# Shaping a nanobody against a nucleotidyl transferase domain

A phenylalanine on one of the target's strands marks this site, with histidines, glutamates and hydrophobic side chains around it. The target is a polymerase nucleotidyl transferase domain-containing protein from Bacteroidota, and the binder is a nanobody.

Target sequence: MDKSEALRISKGYLQRVRNSDLEFSEAWLFGSFAKGNQHDNSDIDLAIVLNSNTNHTFETEVKLMVIRKGEETIIEPHAFTKEEFDFRVPIVGQILKYGIKIEI

Starting nanobody: EVQLVESGGGLVQPGGSLRLSCAASGRTSSINSMAWYRQAPGKGRELVAGINGGGSTYYADSVKGRFTISRDNAKNTLYLQMNSLRPEDTAVYYCAASVHNFFFLSRMSPDWMQYWGQGTLVTVSS

Structure prediction before any mutation:
């Protein structure tokens, strides 16, 4: 699986998330697929930046996991509030530097 | 800004115990999740134990049943009680903190931590 296929799978998943009652403003592909150093068992790492009126709770994380279907089960979703999506957190710095923003 | 300072490391015989402390100062109200990591010579940092803002805890399999993480919010202090120590527990132990609240604590990799202490050395040797 390459970056282009990871993006296709990610877009389908994010459209399903959009059709749920989970509101997000941004989504980013990051990790090995964004860097191009993926292997056959790599997860698709997605950062999902929630809208200001959407809380980051355990239920939010569970919902993002259970929405996955079929080939989307290799997606590892990571929810962030806008406040949590802060470049001073090293992983967010890496997402902003090496990640791919996904337009839906 | 947050500062983290570890203490309590030292030399101990196998089977012994140590209690590590990590004092947090500064804007500590922004901290949600905290963790202990360790780094043995020639290895990367590995997660030992973590605790989230709600008090849920996680332990690496290698330390389950021997180590206990706890947190005193009134003192802004994180603890690691280490019992039944083994030579393979020898490492520099680091306290780390994140503004991110983790609900799947096994996901607490070093890249998610924005504040780090300088480390305290634990040596388990005869």

Every structure here, and every gain, loss or tie, is computed rather than measured. Numbering runs sequentially along each chain and follows no antibody scheme.

The nanobody meets the target mainly through its CDR3 loop, where all the substitutions lie. Each variant is compared with the parent sequence, the best design so far, and a substitution is carried forward only where stated.

## Trp112Ile

Is the Trp112Ile variant affinity-enhancing, affinity-reducing or neutral? It is predicted to reduce affinity. The binder's Trp112 rests against the target's His78, Phe80 and Ile91, whereas the isoleucine variant cannot be placed reliably on the target. Isoleucine is hydrophobic too, but probably too small to cover the same surface.

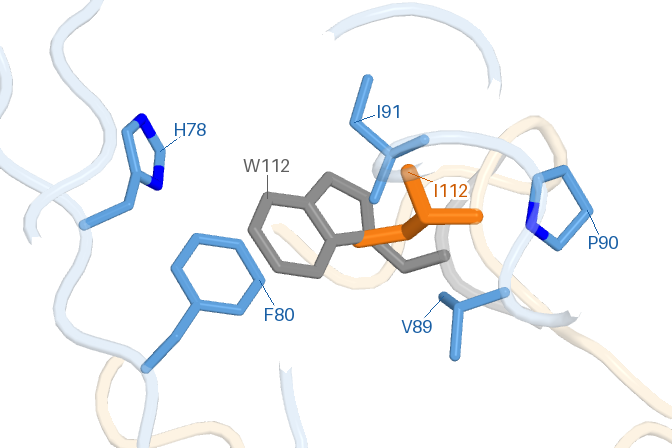
Trp112Ile laid onto the parent's pose, with the old side chain gray, the new one orange and target residues, including His78, Phe80 and Ile91, blue. Throughout, dashed lines are the polar contacts of just the one model drawn; only those that persist from model to model count as bonds in the text.

## Phe103Tyr

What does Phe103Tyr do to complex formation? It is predicted to leave it about the same. Either ring lies against the target's His56, Thr57, Phe58 and Glu61, and tyrosine adds a hydrogen bond to the His56 backbone. That bond may only repay the cost of taking the hydroxyl out of water. The parent sequence keeps Phe103.

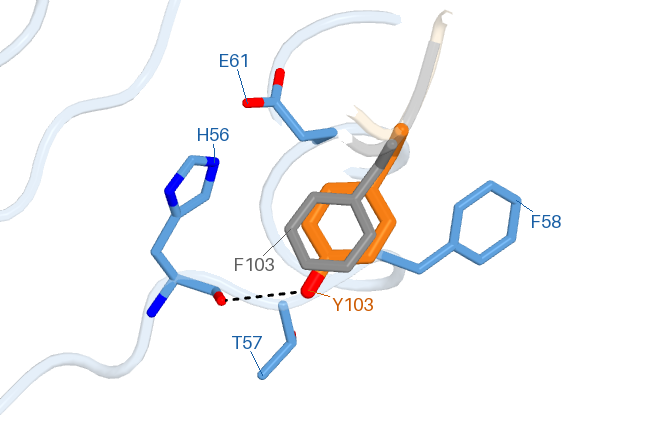
Phe103Tyr beside target His56, Thr57, Phe58 and Glu61.

## Tyr115Trp

How does Tyr115Trp stack up against the parent sequence? The two are roughly level in predicted binding. Neither side chain holds a lasting contact with the target, so the larger ring seems to have little to offer. Elsewhere, the binder's His100 loses touch with target Phe80, at no evident cost.

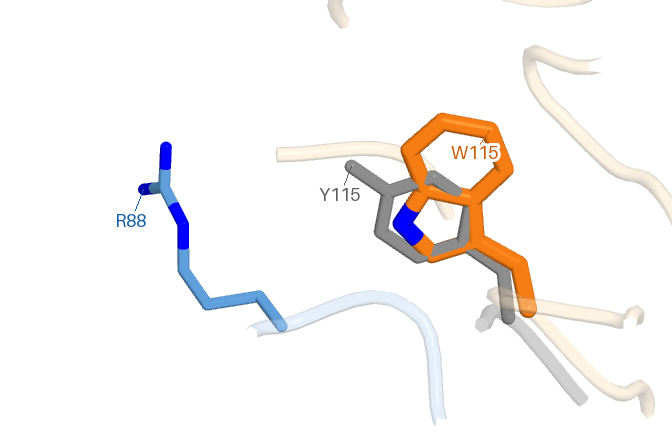
Tyr115Trp with target Arg88.

## His100Lys

Does His100Lys make a better or a worse binder? A worse one, by prediction. The binder's His100 sits against target Phe80 and Glu84, and with lysine no dependable binding arrangement emerges. A positive charge might seem suited to the glutamate, but a flexible chain probably replaces a flat ring poorly beside Phe80.

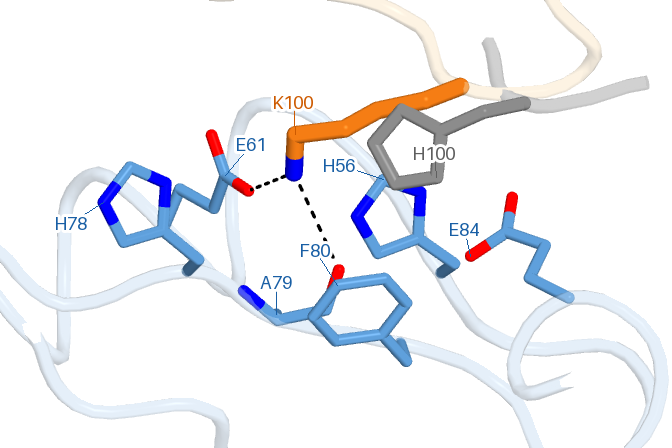
His100Lys among target residues including Glu61, Phe80 and Glu84.

## Trp112Leu

Would you class Trp112Leu as raising affinity, lowering it or neutral? It lowers the computed affinity. Tryptophan's fit against target His78, Phe80 and Ile91 gives way to an uncertain placement of the nanobody. Leucine branches differently from isoleucine yet fares similarly, suggesting that hydrophobicity alone is insufficient here.

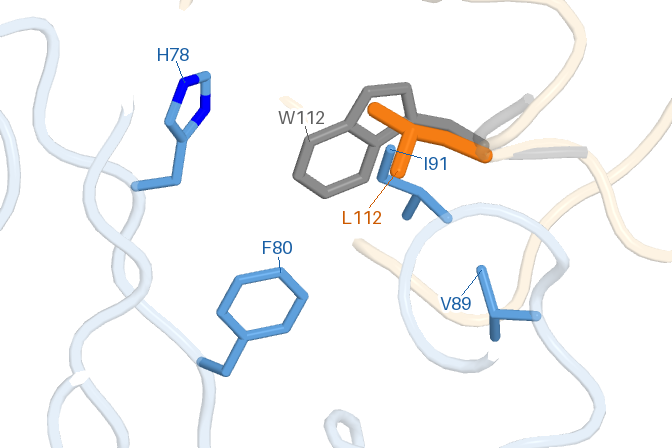
Trp112Leu laid onto the parent's pose, with target His78, Phe80, Val89 and Ile91.

## Trp112Arg

What effect do you expect Trp112Arg to have on complex formation? Formation is predicted to be disfavoured. Arginine is long and ends in a flat group, but this variant has no well-defined position on the target. Its charge is probably a poor match for target Phe80 and Ile91, which tryptophan covers with a largely nonpolar face.

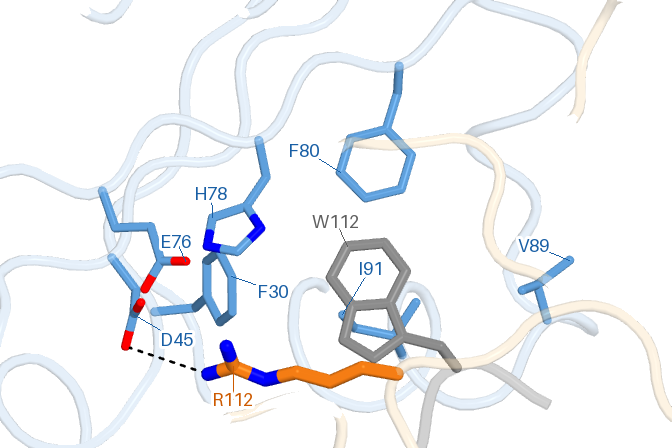
Trp112Arg among target residues including Asp45, Glu76, His78, Phe80 and Ile91.

## Arg107Leu

Where does Arg107Leu stand relative to the parent sequence? Behind it in modelled binding. The binder's Arg107 forms salt bridges with target Glu61 and Glu76, hydrogen-bonds to the Pro77 backbone and leans on Glu76 and His78. The leucine variant finds no convincing fit, plausibly because its side chain offers this acidic patch neither charge nor a hydrogen-bond donor.

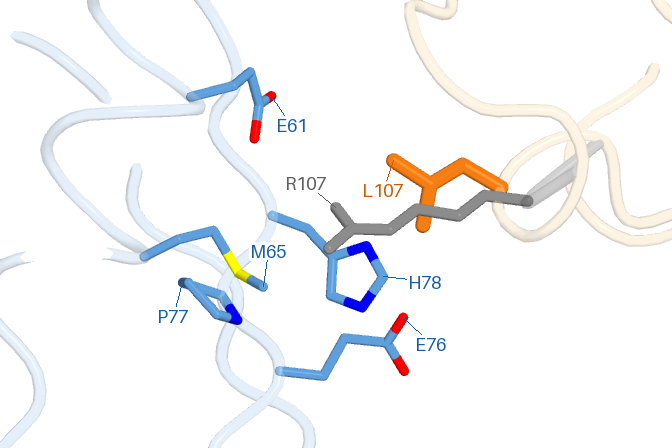
Arg107Leu laid onto the parent's pose, near target Glu61, Glu76, Pro77 and His78.

## Val99Pro

Would you judge the Val99Pro variant a better or a worse binder? It is predicted to be better. Valine only grazes target Val89, while proline settles against it, and the binder's Asp111 gains a hydrogen bond to target Gln94. Proline restricts the backbone, so it may steady the loop as well as supply a nonpolar contact. Pro99 joins the parent sequence.

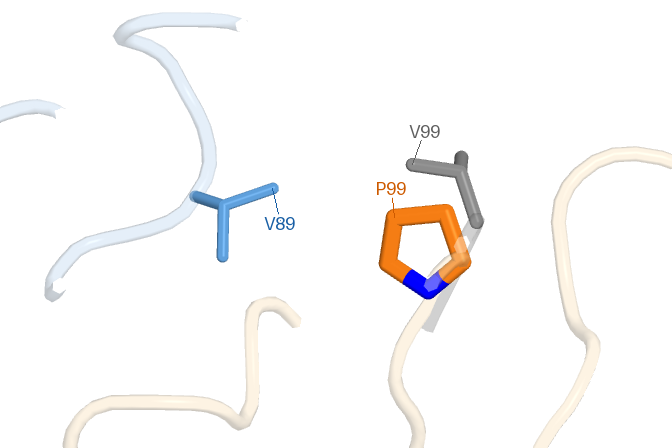
Val99Pro beside target Val89.

## Phe103Lys

Does Phe103Lys enhance affinity, reduce it or leave it alone? It greatly reduces the predicted affinity. Phenylalanine lies across target His56, Thr57, Phe58 and Glu61, but with lysine the bound arrangement is uncertain. Since tyrosine is tolerated, this surface appears to favor an aromatic ring over a possible charge pair with Glu61.

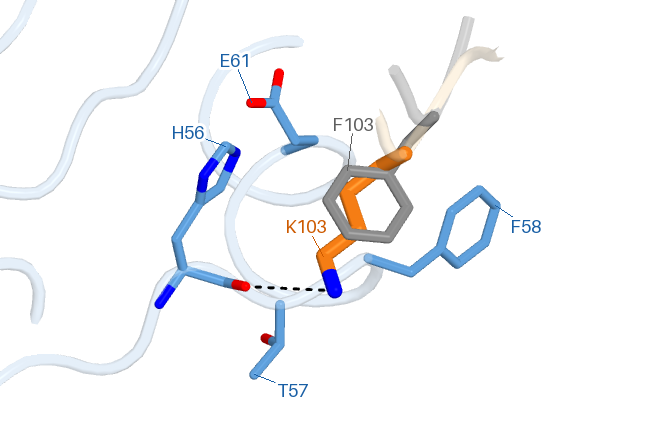
Phe103Lys with target His56, Thr57, Phe58 and Glu61.

## Gln114Glu

How does complex formation respond to Gln114Glu? It is predicted to be strongly disfavoured. In the current parent sequence, Gln114 touches target Arg88, while the glutamate variant yields no trustworthy placement. The contacts do not explain so large a loss, since glutamate has nearly the same shape and could in principle pair with that arginine.

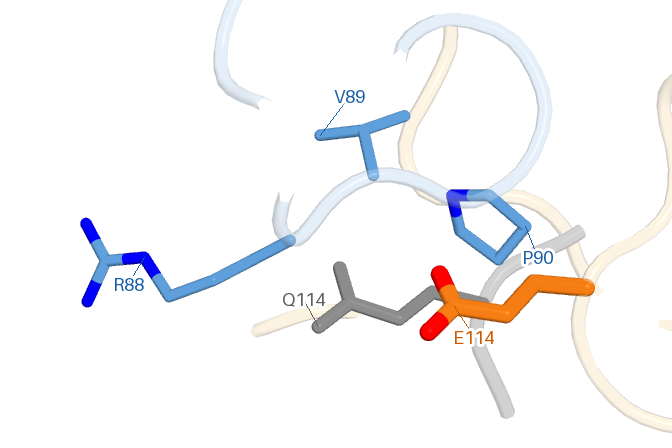
Gln114Glu near target Arg88, Val89 and Pro90.

## His100Tyr

How does His100Tyr compare with the parent sequence on binding? It is predicted to be far ahead. In this parent, His100 contacts only Phe80 of the target. Tyrosine keeps that contact, reaches target His56 and Glu84, and hydrogen-bonds to Glu61 and the Ala79 backbone. A larger ring with a polar tip probably fills this mixed surface more completely. Tyr100 is carried forward.

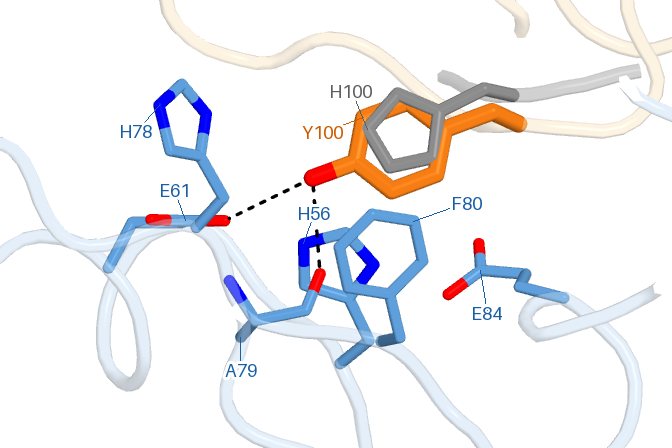
His100Tyr among target His56, Glu61, Ala79, Phe80 and Glu84.

## Ser106Arg

Can you tell whether Ser106Arg gives a better or a worse binder? A better one, as modelled. Neither residue makes a persistent target contact, so no direct interaction explains the gain. Attraction at a distance to the site's glutamates is one possibility, and a change in loop shape is another.

Meanwhile, the binder's Tyr100 gives up target His56, Glu61 and Ala79, gaining contact with Val89 and a hydrogen bond to the Glu84 backbone. The binder's Gln114 also meets Val89. Arg106 enters the parent sequence.

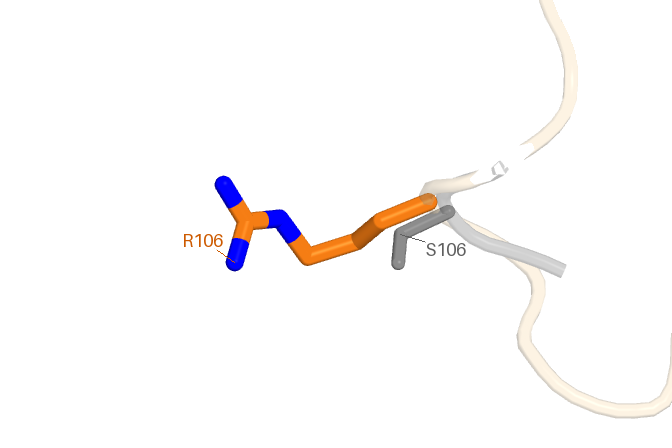
Ser106Arg, with no target residue close enough to be drawn.

## Trp112His

Is Trp112His enhancing, reducing or neutral for affinity? It is predicted to be sharply reducing. Trp112 now spans target Phe30 as well as His78, Phe80 and Ile91, whereas the histidine variant has no reliable bound position. Histidine is aromatic but smaller and more polar. Together with the isoleucine, leucine and arginine variants, it suggests that this surface needs tryptophan's broad double ring.

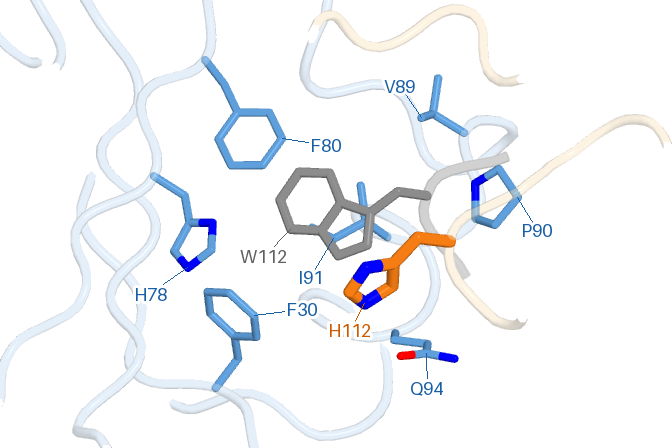
Trp112His among target residues including Phe30, His78, Phe80 and Ile91.

## Tyr100His

What would you forecast for complex formation with Tyr100His? It is computed to be strongly disfavoured. Histidine still touches target Phe80 and Glu84, but lacks tyrosine's contact with Val89 and its hydrogen bond to the Glu84 backbone. The binder's Arg107 gains packing against target Glu76, which does not compensate. This reversal indicates that tyrosine's advantage, probably its reach, persists with Arg106 present.

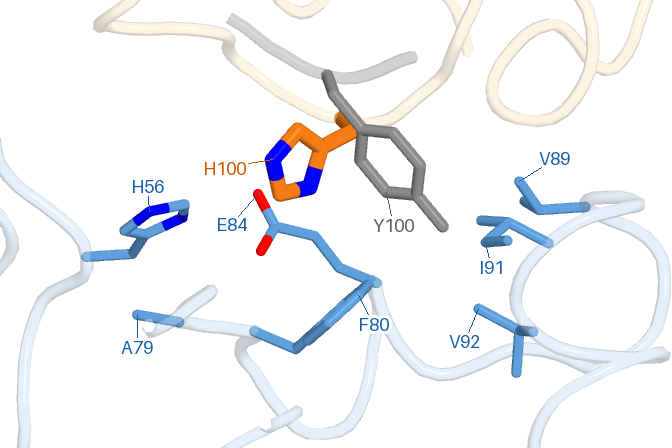
Tyr100His near target Phe80, Glu84 and Val89.

## Asp111Ile

How does Asp111Ile fare against the parent sequence? It falls far behind in predicted binding. Both residues touch target Ile91 and share a backbone-to-backbone hydrogen bond with it. Isoleucine adds packing against target Pro90 and Gln94 but loses aspartate's hydrogen bond to Gln94.

The binder's Tyr100 also shifts, trading target Val89 and the Glu84 backbone bond for its earlier partners His56, Glu61 and Ala79. The added packing apparently cannot replace aspartate's polar interaction or its possible influence on loop shape.

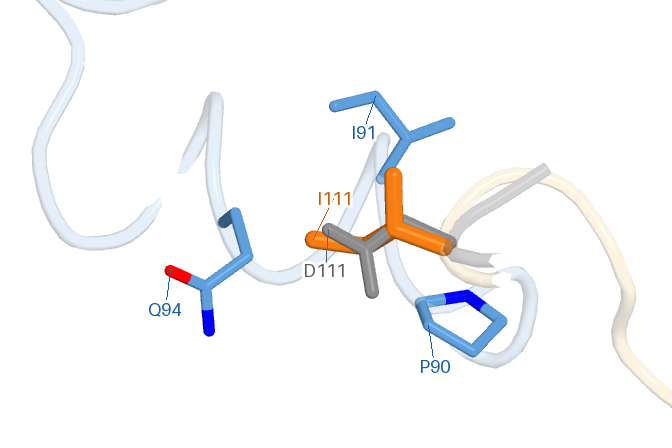
Asp111Ile beside target Pro90, Ile91 and Gln94.

## Phe104Ser

Does Phe104Ser turn the nanobody into a better or a worse binder? A worse one is predicted. Phenylalanine rests against target Glu61, while serine keeps no stable contact, probably because it is too short.

The binder's Tyr100 exchanges target Val89 and the Glu84 backbone bond for His56 and a bond to the Ala79 backbone. The backbone of binder Asn101 gains a hydrogen bond to target Glu84, but these adjustments do not appear to make up for the missing ring.

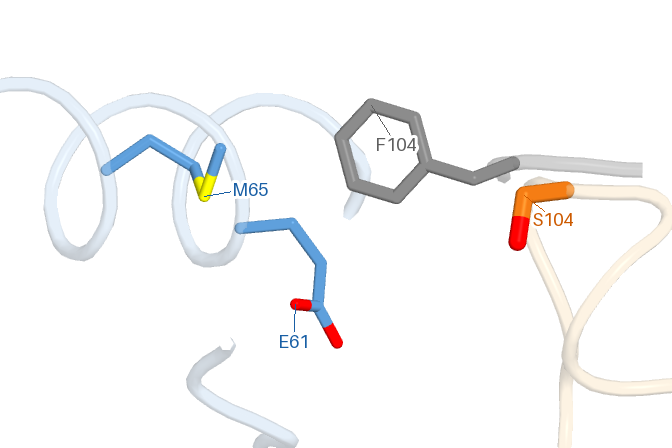
Phe104Ser with target Glu61 and Met65.

## The resulting design

The best design overall combines Val99Pro, His100Tyr and Ser106Arg. It is predicted to bind far better than the starting nanobody, and its interface is modelled with confidence.

Final sequence: EVQLVESGGGLVQPGGSLRLSCAASGRTSSINSMAWYRQAPGKGRELVAGINGGGSTYYADSVKGRFTISRDNAKNTLYLQMNSLRPEDTAVYYCAASPYNFFFLRRMSPDWMQYWGQGTLVTVSS

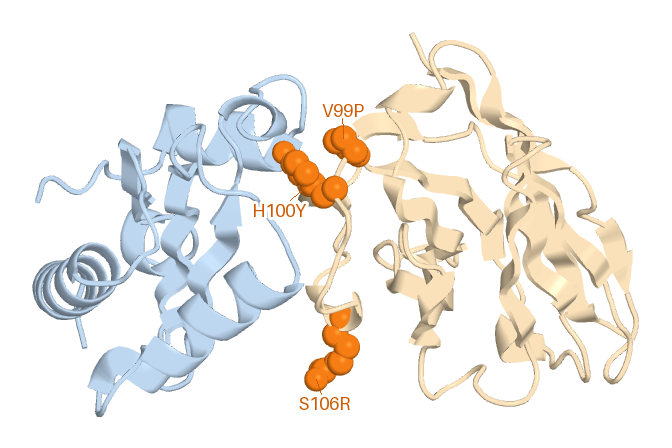
The whole final complex, with the target pale blue, the binder pale orange and the side chains that differ from the start as orange spheres.

## What this target wants from a binder

The predictions favor a CDR3 rich in aromatic rings. The binder's Trp112 covers target Phe30, His78, Phe80 and Ile91, while Tyr100 meets target Phe80, Glu84 and Val89. Binder position 103 takes phenylalanine or tyrosine beside target Phe58, and position 104 does better with phenylalanine than serine.

Around those rings, the predictions favor Arg107 for target Glu61 and Glu76, Asp111 for target Gln94, and Pro99 and a neutral Gln114 beside target Val89. Arginine at binder position 106 helps without a steady contact of its own.

They argue against smaller or charged replacements for the rings, aliphatic side chains at 107 and 111, and glutamate at 114. An extra contact or a nearby opposite charge does not by itself ensure better predicted binding.